# Editing a nanobody against FliS

The target is the flagellar secretion chaperone FliS from Gammaproteobacteria.

Target sequence: MFTEESGFDAYQQVDVEAQAAAASPYQLVLMLIEGFLDTLTRAEGHMEAKRFKEKGEAIARCLDIIGGLNSALDMERGGEMAEQMNRLYDFCSLRLFEASTGNDATKLAEVREVMTNIQEGWKNFGVAHGNN

Starting nanobody, numbered sequentially along the chain: QVQLVESGGGLVQPGRSLRLSCAASGYNIRFRIMAWYRQAPGKQRELVASITSRGSTNYADSVKGRFTISRDNGKNTVYLQMNSLKPEDTAVYYCNVNGYRYWGQGTQVTVSS

Modelled complex:
Amino acid sequence: MFTEESGFDAYQQVDVEAQAAAASPYQLVLMLIEGFLDTLTRAEGHMEAKRFKEKGEAIARCLDIIGGLNSALDMERGGEMAEQMNRLYDFCSLRLFEASTGNDATKLAEVREVMTNIQEGWKNFGVAHGNN
Amino acid sequence: QVQLVESGGGLVQPGRSLRLSCAASGYNIRFRIMAWYRQAPGKQRELVASITSRGSTNYADSVKGRFTISRDNGKNTVYLQMNSLKPEDTAVYYCNVNGYRYWGQGTQVTVSS
């Protein structure tokens, strides 16, 4: 049984894992970014409602997803693009941590903007290369 | 499972130094934020220092200039160098990953003359 992870969180975790098992590498990255943004939305809601424990847990999950995305970068072959992505992920990681410790919603908004831009870029790449 | 083991605490006189270590296992810290927190008796836990995967650091105002957080990803370990220790630094110090719920048992630092 999933304990303080709500049934909603556990449900989403299982659904993402099942889709990842069937997905291409492109689809896996896109699903992780979508999962990140969904979790960020929950963190925003928890912060607004002053549910600070739940906010911290949601932000920690966001940080775990971004660490996974960061670790998947091919810094050896990805060149300047991979380095730029690494910097963006690191920036987002810092802002998420600061938002959690200082209850600062403006930092969550900064992260959403960056990650949404990354999502759009990834979707455009997929359309151009037929990976939908 | 993530396991964090803090060490290096002790009883020291004001003005002295200690170096804390946090060895992580079951989890690769390379792409994660690592942090040190402390909790004095009767007080809430407070963030002391944090370090990102690229090495960007942040410190509580009360320890800036005296404490230095660092990491050795090859050893899966994070450190806290504590210089110019004050009685106000007396606390149990905890290592943490990403602000996540897992905490080690902590290491006691006592600064007393």

All structures and binding effects described here are predicted by computation, and none has been measured.

## Design 1

Problem: Binder R54 in CDR2 forms a salt bridge with target E83, hydrogen bonds to N86 and lies against R87 and D90. Binder N98 in CDR3 touches target L63. What do R54Y and N98R do together?

Solution: They are predicted to destabilize the complex greatly, so the starting nanobody remains the current lead. No reliable binding pose emerges, and the effects of the two edits cannot be separated.

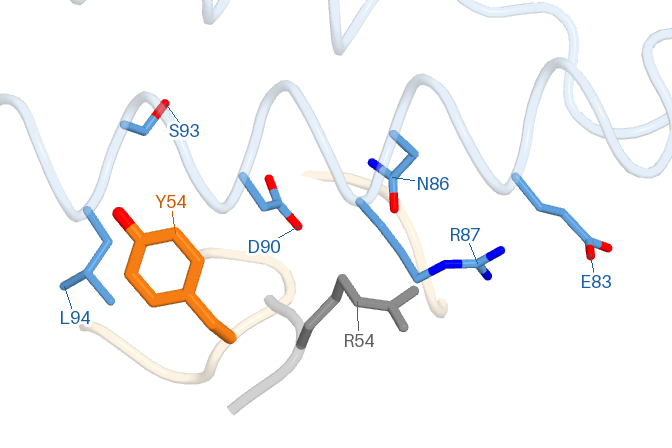
R54Y, with the old side chain in gray, the new one in orange and target residues including E83, N86, R87 and D90 in blue. These views use one predicted model apiece and draw its polar contacts as dashes; a bond that most other predictions lack is treated as absent in the text.

## Design 2

Problem: Binder R54 pairs with target E83 but also sits near positive R87. In CDR3, binder G99 grazes target A60 and F97, and binder Y100 grazes A60. How does a design with R54L, G99L and Y100R fare?

Solution: It is predicted to bind better and becomes the current lead. Binder L54 rests on target R87 and D90, keeping a backbone hydrogen bond to D90. The new L99 meets target L63 and F97, and R100 forms a salt bridge with target D64, while binder L47 loses contact with target T101. Covering hydrophobic surface and relieving charge repulsion may both help, though no edit is isolated.

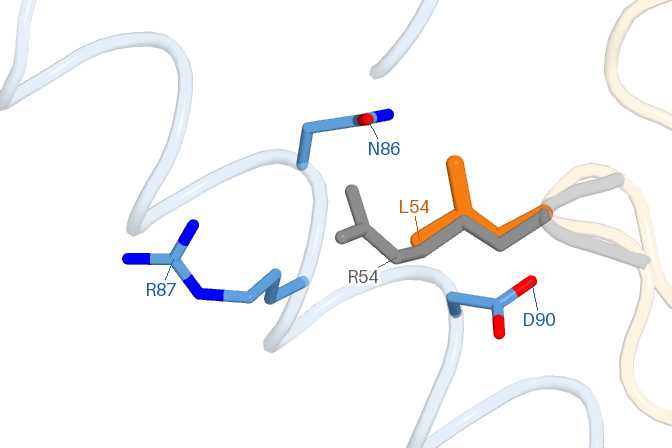
R54L beside target N86, R87 and D90, with the old binder laid onto the new pose.

## Design 3

Problem: Binder S53 hydrogen bonds to target D90 through both side chain and backbone. What follows from S53R?

Solution: This design is expected to be a weaker binder, and the edit is dropped. R53 keeps the backbone bond and trades the side-chain bond for hydrogen bonds to target N70 and N86. Binder R100 also gains a salt bridge with target D9. These contacts do not readily explain the decline.

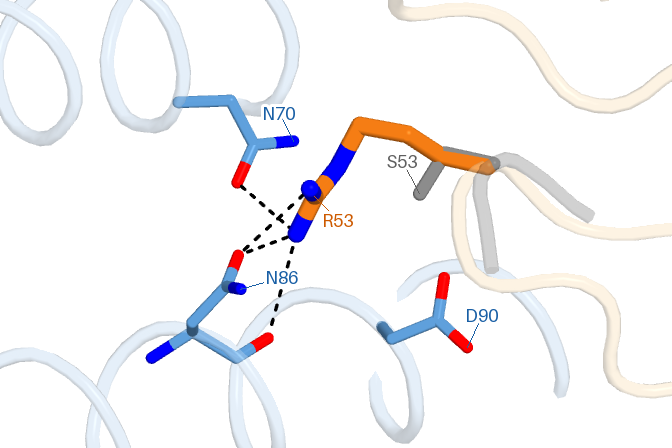
S53R with target N70, N86 and D90.

## Design 4

Problem: Binder R30 in CDR1 has no lasting target contact, whereas binder R100 forms a salt bridge with target D64. What is the effect of R30K with R100N?

Solution: The pair is predicted to stabilize the complex, and both edits are carried forward. Neither new residue contacts the target consistently, so the contacts leave the gain unexplained. The salt bridge appears dispensable.

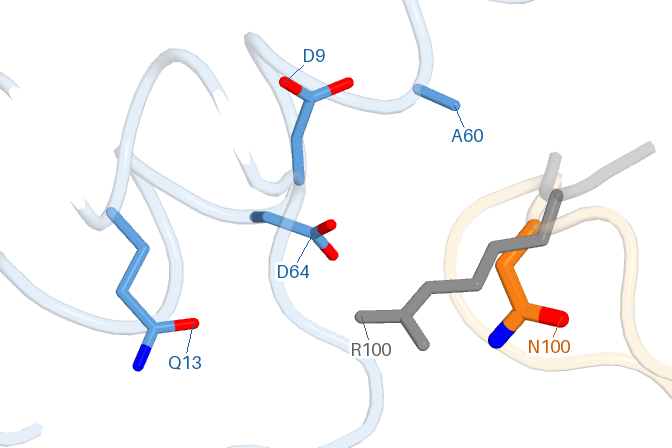
R100N with target D9, Q13, A60 and D64.

## Design 5

Problem: Binder T52 hydrogen bonds to target D90 and touches L94. Binder L54 lies against target N86, R87 and D90, and binder L99 against target L63 and F97. What happens with T52L, L54F and L99M?

Solution: Much worse binding is predicted, with no dependable pose, and the current lead stays. Leucine lacks the hydroxyl that threonine offers target D90, a plausible cost, but either of the other edits could also be responsible.

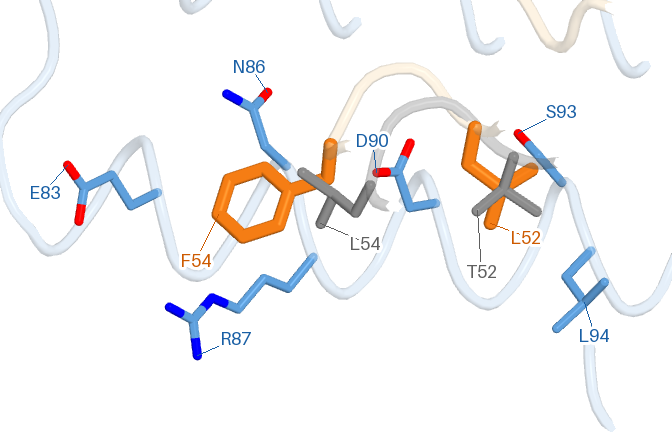
L54F and T52L near target N86, R87, D90 and L94.

## Design 6

Problem: In the current lead, binder S53 holds target D90 through a backbone hydrogen bond. How does S53E change the outcome?

Solution: The design is expected to be a stronger binder and takes over as the current lead. E53 retains the backbone bond and adds hydrogen bonds to target N70 and N86, while binder S56 gains contact with target L94. The new bonds may outweigh repulsion from nearby D90. Arginine reaches the same two asparagines without benefit, so the charge or geometry of glutamate probably matters too.

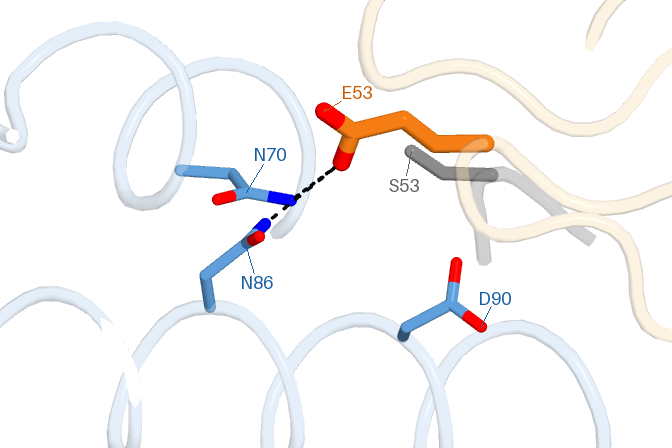
S53E with target N70, N86 and D90.

## Design 7

Problem: Binder F31 in CDR1 covers target G67, N70 and S71, while binder N100 only brushes target A60. What do F31H and N100R do?

Solution: They are predicted to destabilize the complex severely and are not kept. The model finds no convincing pose. Smaller, more polar histidine may cover the helix around target G67 less well, although the return of arginine at binder position 100 may contribute.

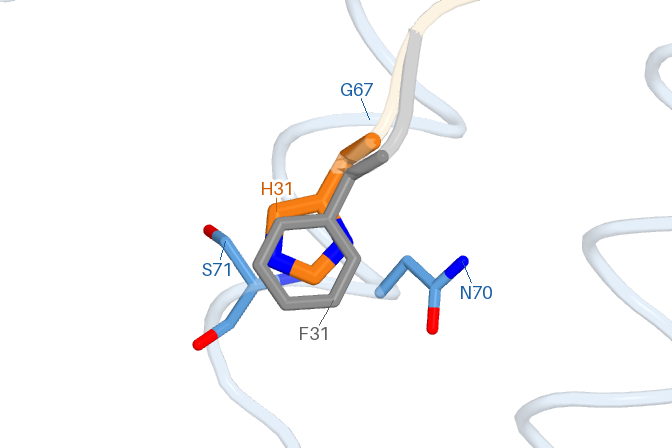
F31H laid onto the earlier pose, with target G67, N70 and S71.

## Design 8

Problem: Binder F31 rests on target G67, N70 and S71, binder I33 in CDR1 on target L63 and F97, and binder L54 on target N86, R87 and D90. What results from F31N, I33Q and L54V?

Solution: A far weaker binder is expected, leaving the current lead in place. No trustworthy pose is available. Two hydrophobic side chains turn polar and a third shortens, so packing could suffer at any of the three sites.

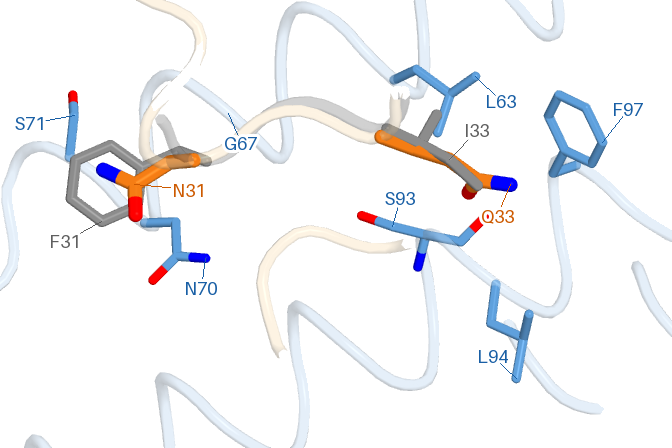
I33Q and F31N laid onto the earlier pose, near target L63, G67, N70, S71 and F97.

## Design 9

Problem: Binder I33 contacts target L63 and F97. Binder T52 hydrogen bonds to target D90 and touches L94. How does exchanging their side chains, as I33T and T52I, turn out?

Solution: The design is predicted to bind far worse and is set aside without a reliable pose. The exchange puts a hydroxyl by a hydrophobic patch and removes one beside an aspartate, and either mismatch could explain the result.

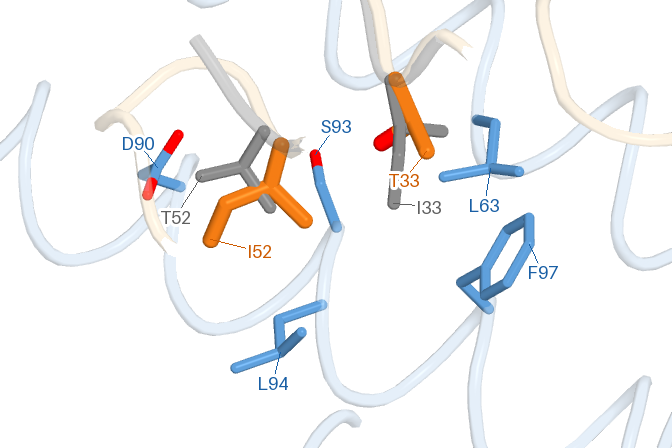
T52I and I33T laid onto the earlier pose, near target L63, D90, L94 and F97.

## Design 10

Problem: Binder I33 spans target L63 and F97. What does I33L, a change to its isomer, do alone?

Solution: It is predicted to destabilize the complex, so isoleucine stays. L33 still touches target F97 but loses L63. Since size and hydrophobicity hardly change, the position of the side-chain branch probably determines the fit.

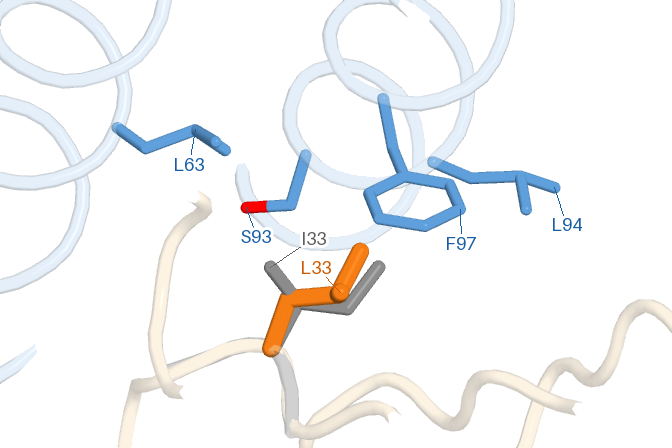
I33L with target L63, S93, L94 and F97.

## Design 11

Problem: I33G replaces the same binder side chain, which touches target L63 and F97, with a hydrogen atom. What is the outcome?

Solution: This design is expected to be a much weaker binder and is discarded. It cannot be placed with confidence. Glycine probably leaves a gap over the hydrophobic patch and may also loosen CDR1.

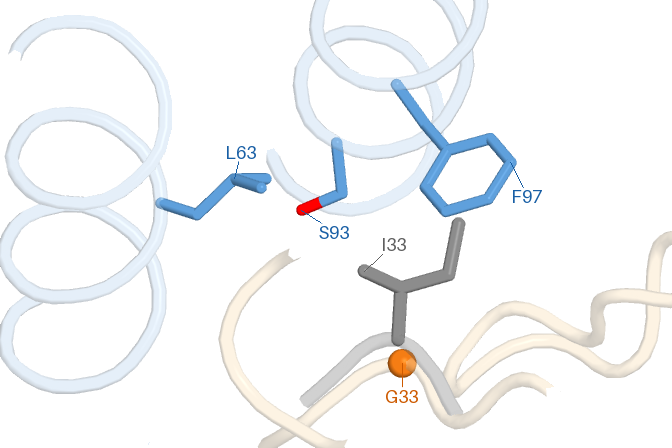
I33G laid onto the earlier pose, with target L63, S93 and F97.

## Design 12

Problem: Binder Y102 in CDR3 makes no persistent contact with the target. How does Y102S compare with the current lead?

Solution: It is predicted to bind worse, and tyrosine is retained. Serine makes no persistent contact either, so the interface offers no explanation. The ring might help support the binder's own loop.

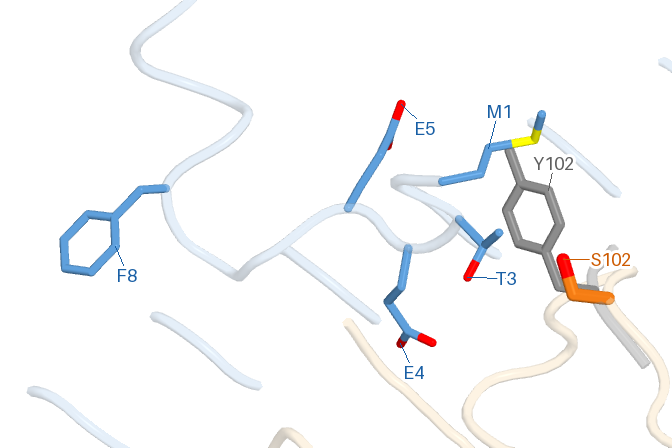
Y102S with target M1, T3, E4, E5 and F8.

## Design 13

Problem: Binder I33 sits against target L63 and F97. What happens when I33P puts a ring there?

Solution: The edit is predicted to destabilize the complex greatly and is rejected. The pose shifts: P33 keeps only target F97, and binder F31 loses target G67, N70 and S71. Binder R32, L47 and T52 gain contacts with target G67, T101 and S93, respectively. Proline's constrained backbone may reshape CDR1 at a cost these contacts cannot repay.

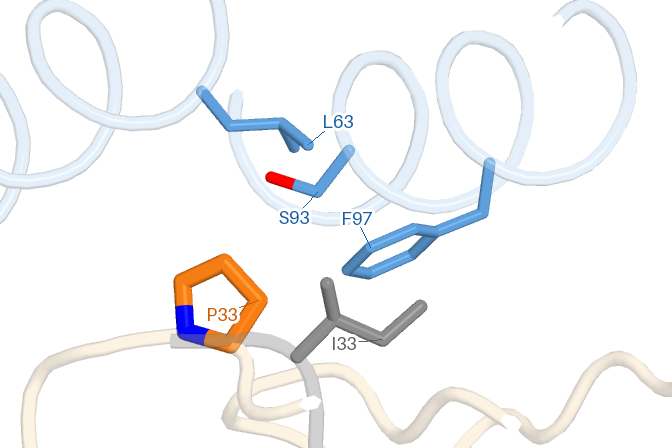
I33P with target L63, S93 and F97.

## Design 14

Problem: Binder T52 bonds to target D90 and touches L94. Binder N98 lies on target L63 and hydrogen bonds to its backbone and to D64, while binder L99 contacts target L63 and F97. What do T52H, N98Y and L99Y produce?

Solution: The design is predicted to bind much worse, and the current lead stands. No credible pose emerges. Three larger rings could crowd the interface and disrupt hydrogen bonds, but their individual effects are unknown.

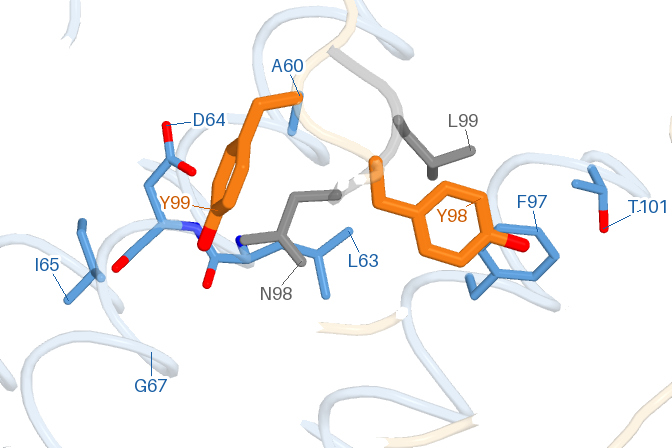
L99Y and N98Y laid onto the earlier pose, near target L63, D64 and F97.

## Design 15

Problem: Binder T52 hydrogen bonds to target D90, binder E53 to target N70, N86 and D90, and binder N98 to target L63 and D64. What follows from T52K, E53K and N98W?

Solution: A far weaker binder is expected, with no settled pose, and none of the edits is kept. Although lysines might seem suited to acidic target D90, the combination probably disturbs hydrogen bonds that depend on side-chain length and shape.

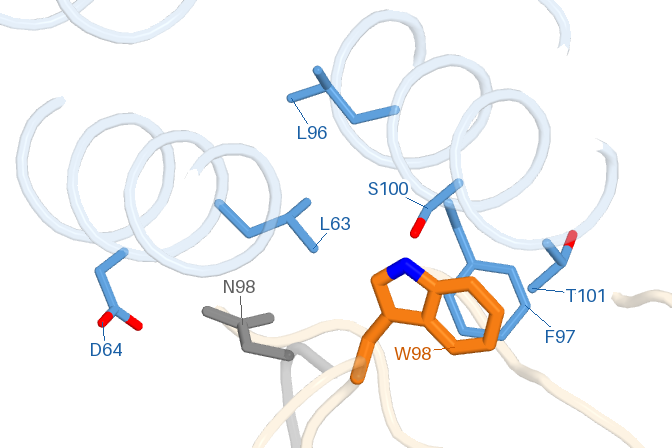
N98W laid onto the earlier pose, near target L63, D64, L96 and F97.

## Design 16

Problem: Binder Y27 in CDR1 only skims target D9 and D64, while binder F31 covers target G67, N70 and S71. How do Y27H and F31Y fare?

Solution: The design is predicted to bind about equally well, so the current lead is unchanged. H27 has no stable target contact, and Y31 touches the same residues as phenylalanine. Keeping the six-membered aromatic ring likely preserves that packing.

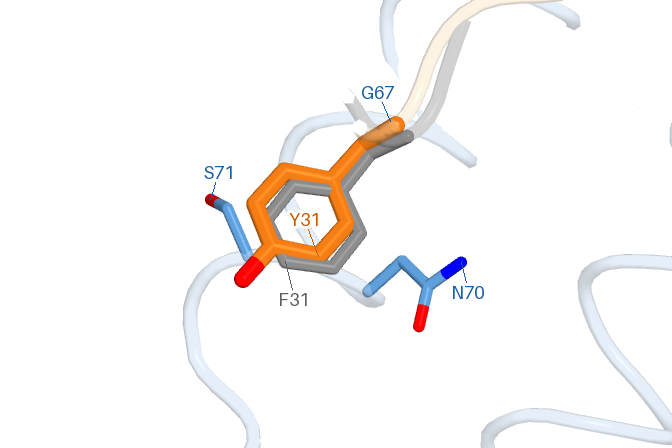
F31Y with target G67, N70 and S71.

## Design 17

Problem: Binder F31 lies over target G67, N70 and S71, and binder L54 over target N86, R87 and D90. What is the effect of F31N with L54Y?

Solution: The pair is predicted to destabilize the complex sharply and is dropped, with no dependable pose. Asparagine may cover too little surface, or tyrosine may fit poorly. Each also appears in an earlier design that fares badly, but neither is tested alone.

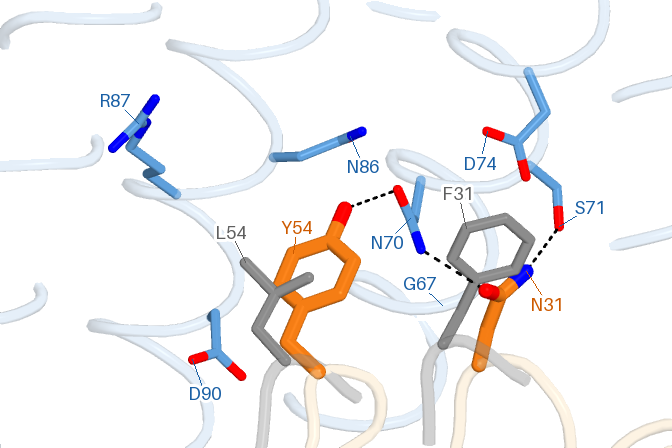
L54Y and F31N near target G67, N70, S71, N86, R87 and D90.

## Design 18

Problem: Binder L54 rests against target N86, R87 and D90, with a backbone hydrogen bond to D90. What does L54D do?

Solution: Far worse binding is predicted, and leucine stays. Without a reliable pose, a likely reading is that aspartate gives up nonpolar packing and repels target D90, outweighing any attraction to R87.

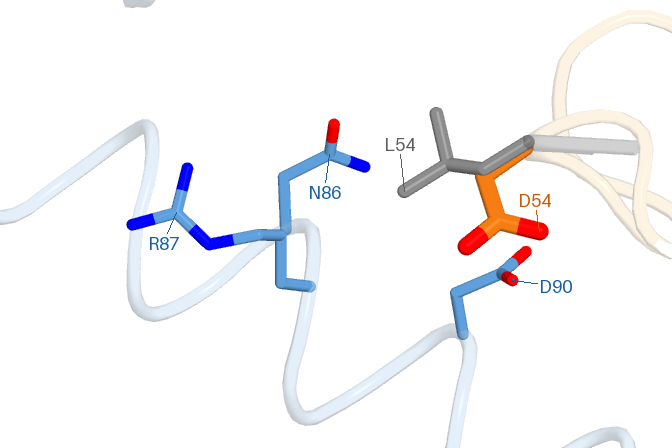
L54D laid onto the earlier pose, with target N86, R87 and D90.

## What FliS wants from a binder

Design 6 is the best overall. It carries R30K, S53E, R54L, G99L and Y100N, and is predicted to bind far better than the starting nanobody, with a confidently modelled interface.

Final sequence: QVQLVESGGGLVQPGRSLRLSCAASGYNIKFRIMAWYRQAPGKQRELVASITELGSTNYADSVKGRFTISRDNGKNTVYLQMNSLKPEDTAVYYCNVNLNRYWGQGTQVTVSS

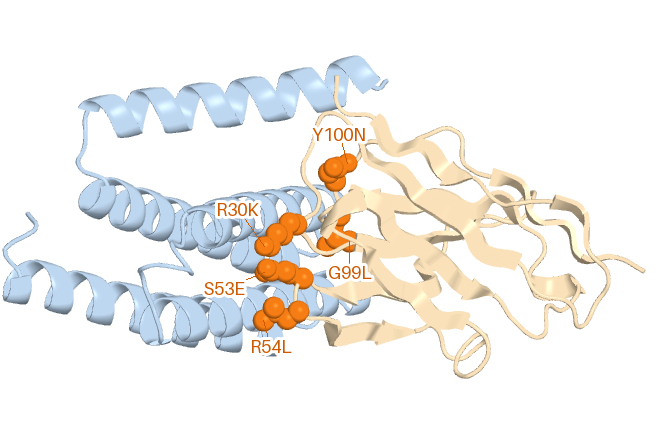
The final complex, with the target in pale blue, the binder in pale orange and side chains that differ from the start as orange spheres.

The predictions favor hydrophobic cover over target L63 and F97. Binder I33 and L99 reach both, while binder A35, L47 and S50 add contact with F97. Isoleucine is preferred at position 33, even over leucine. At binder position 31, phenylalanine or tyrosine appears to suit the surface at target G67, N70 and S71.

The favored polar contacts join binder T52 to target D90, binder E53 to target N70 and N86, and binder N98 to target D64 and the L63 backbone. Binder N58 also bonds to target E98, though it is never edited. Leucine at binder position 54 supplies packing along target N86, R87 and D90.

Single edits argue against binder glycine or proline at 33, arginine at 53, aspartate at 54 and serine at 102. With less certainty, because the edits come in groups, the predictions also disfavor smaller polar residues at 31, aromatic rings at 54 and bulkier side chains at 52 and 98.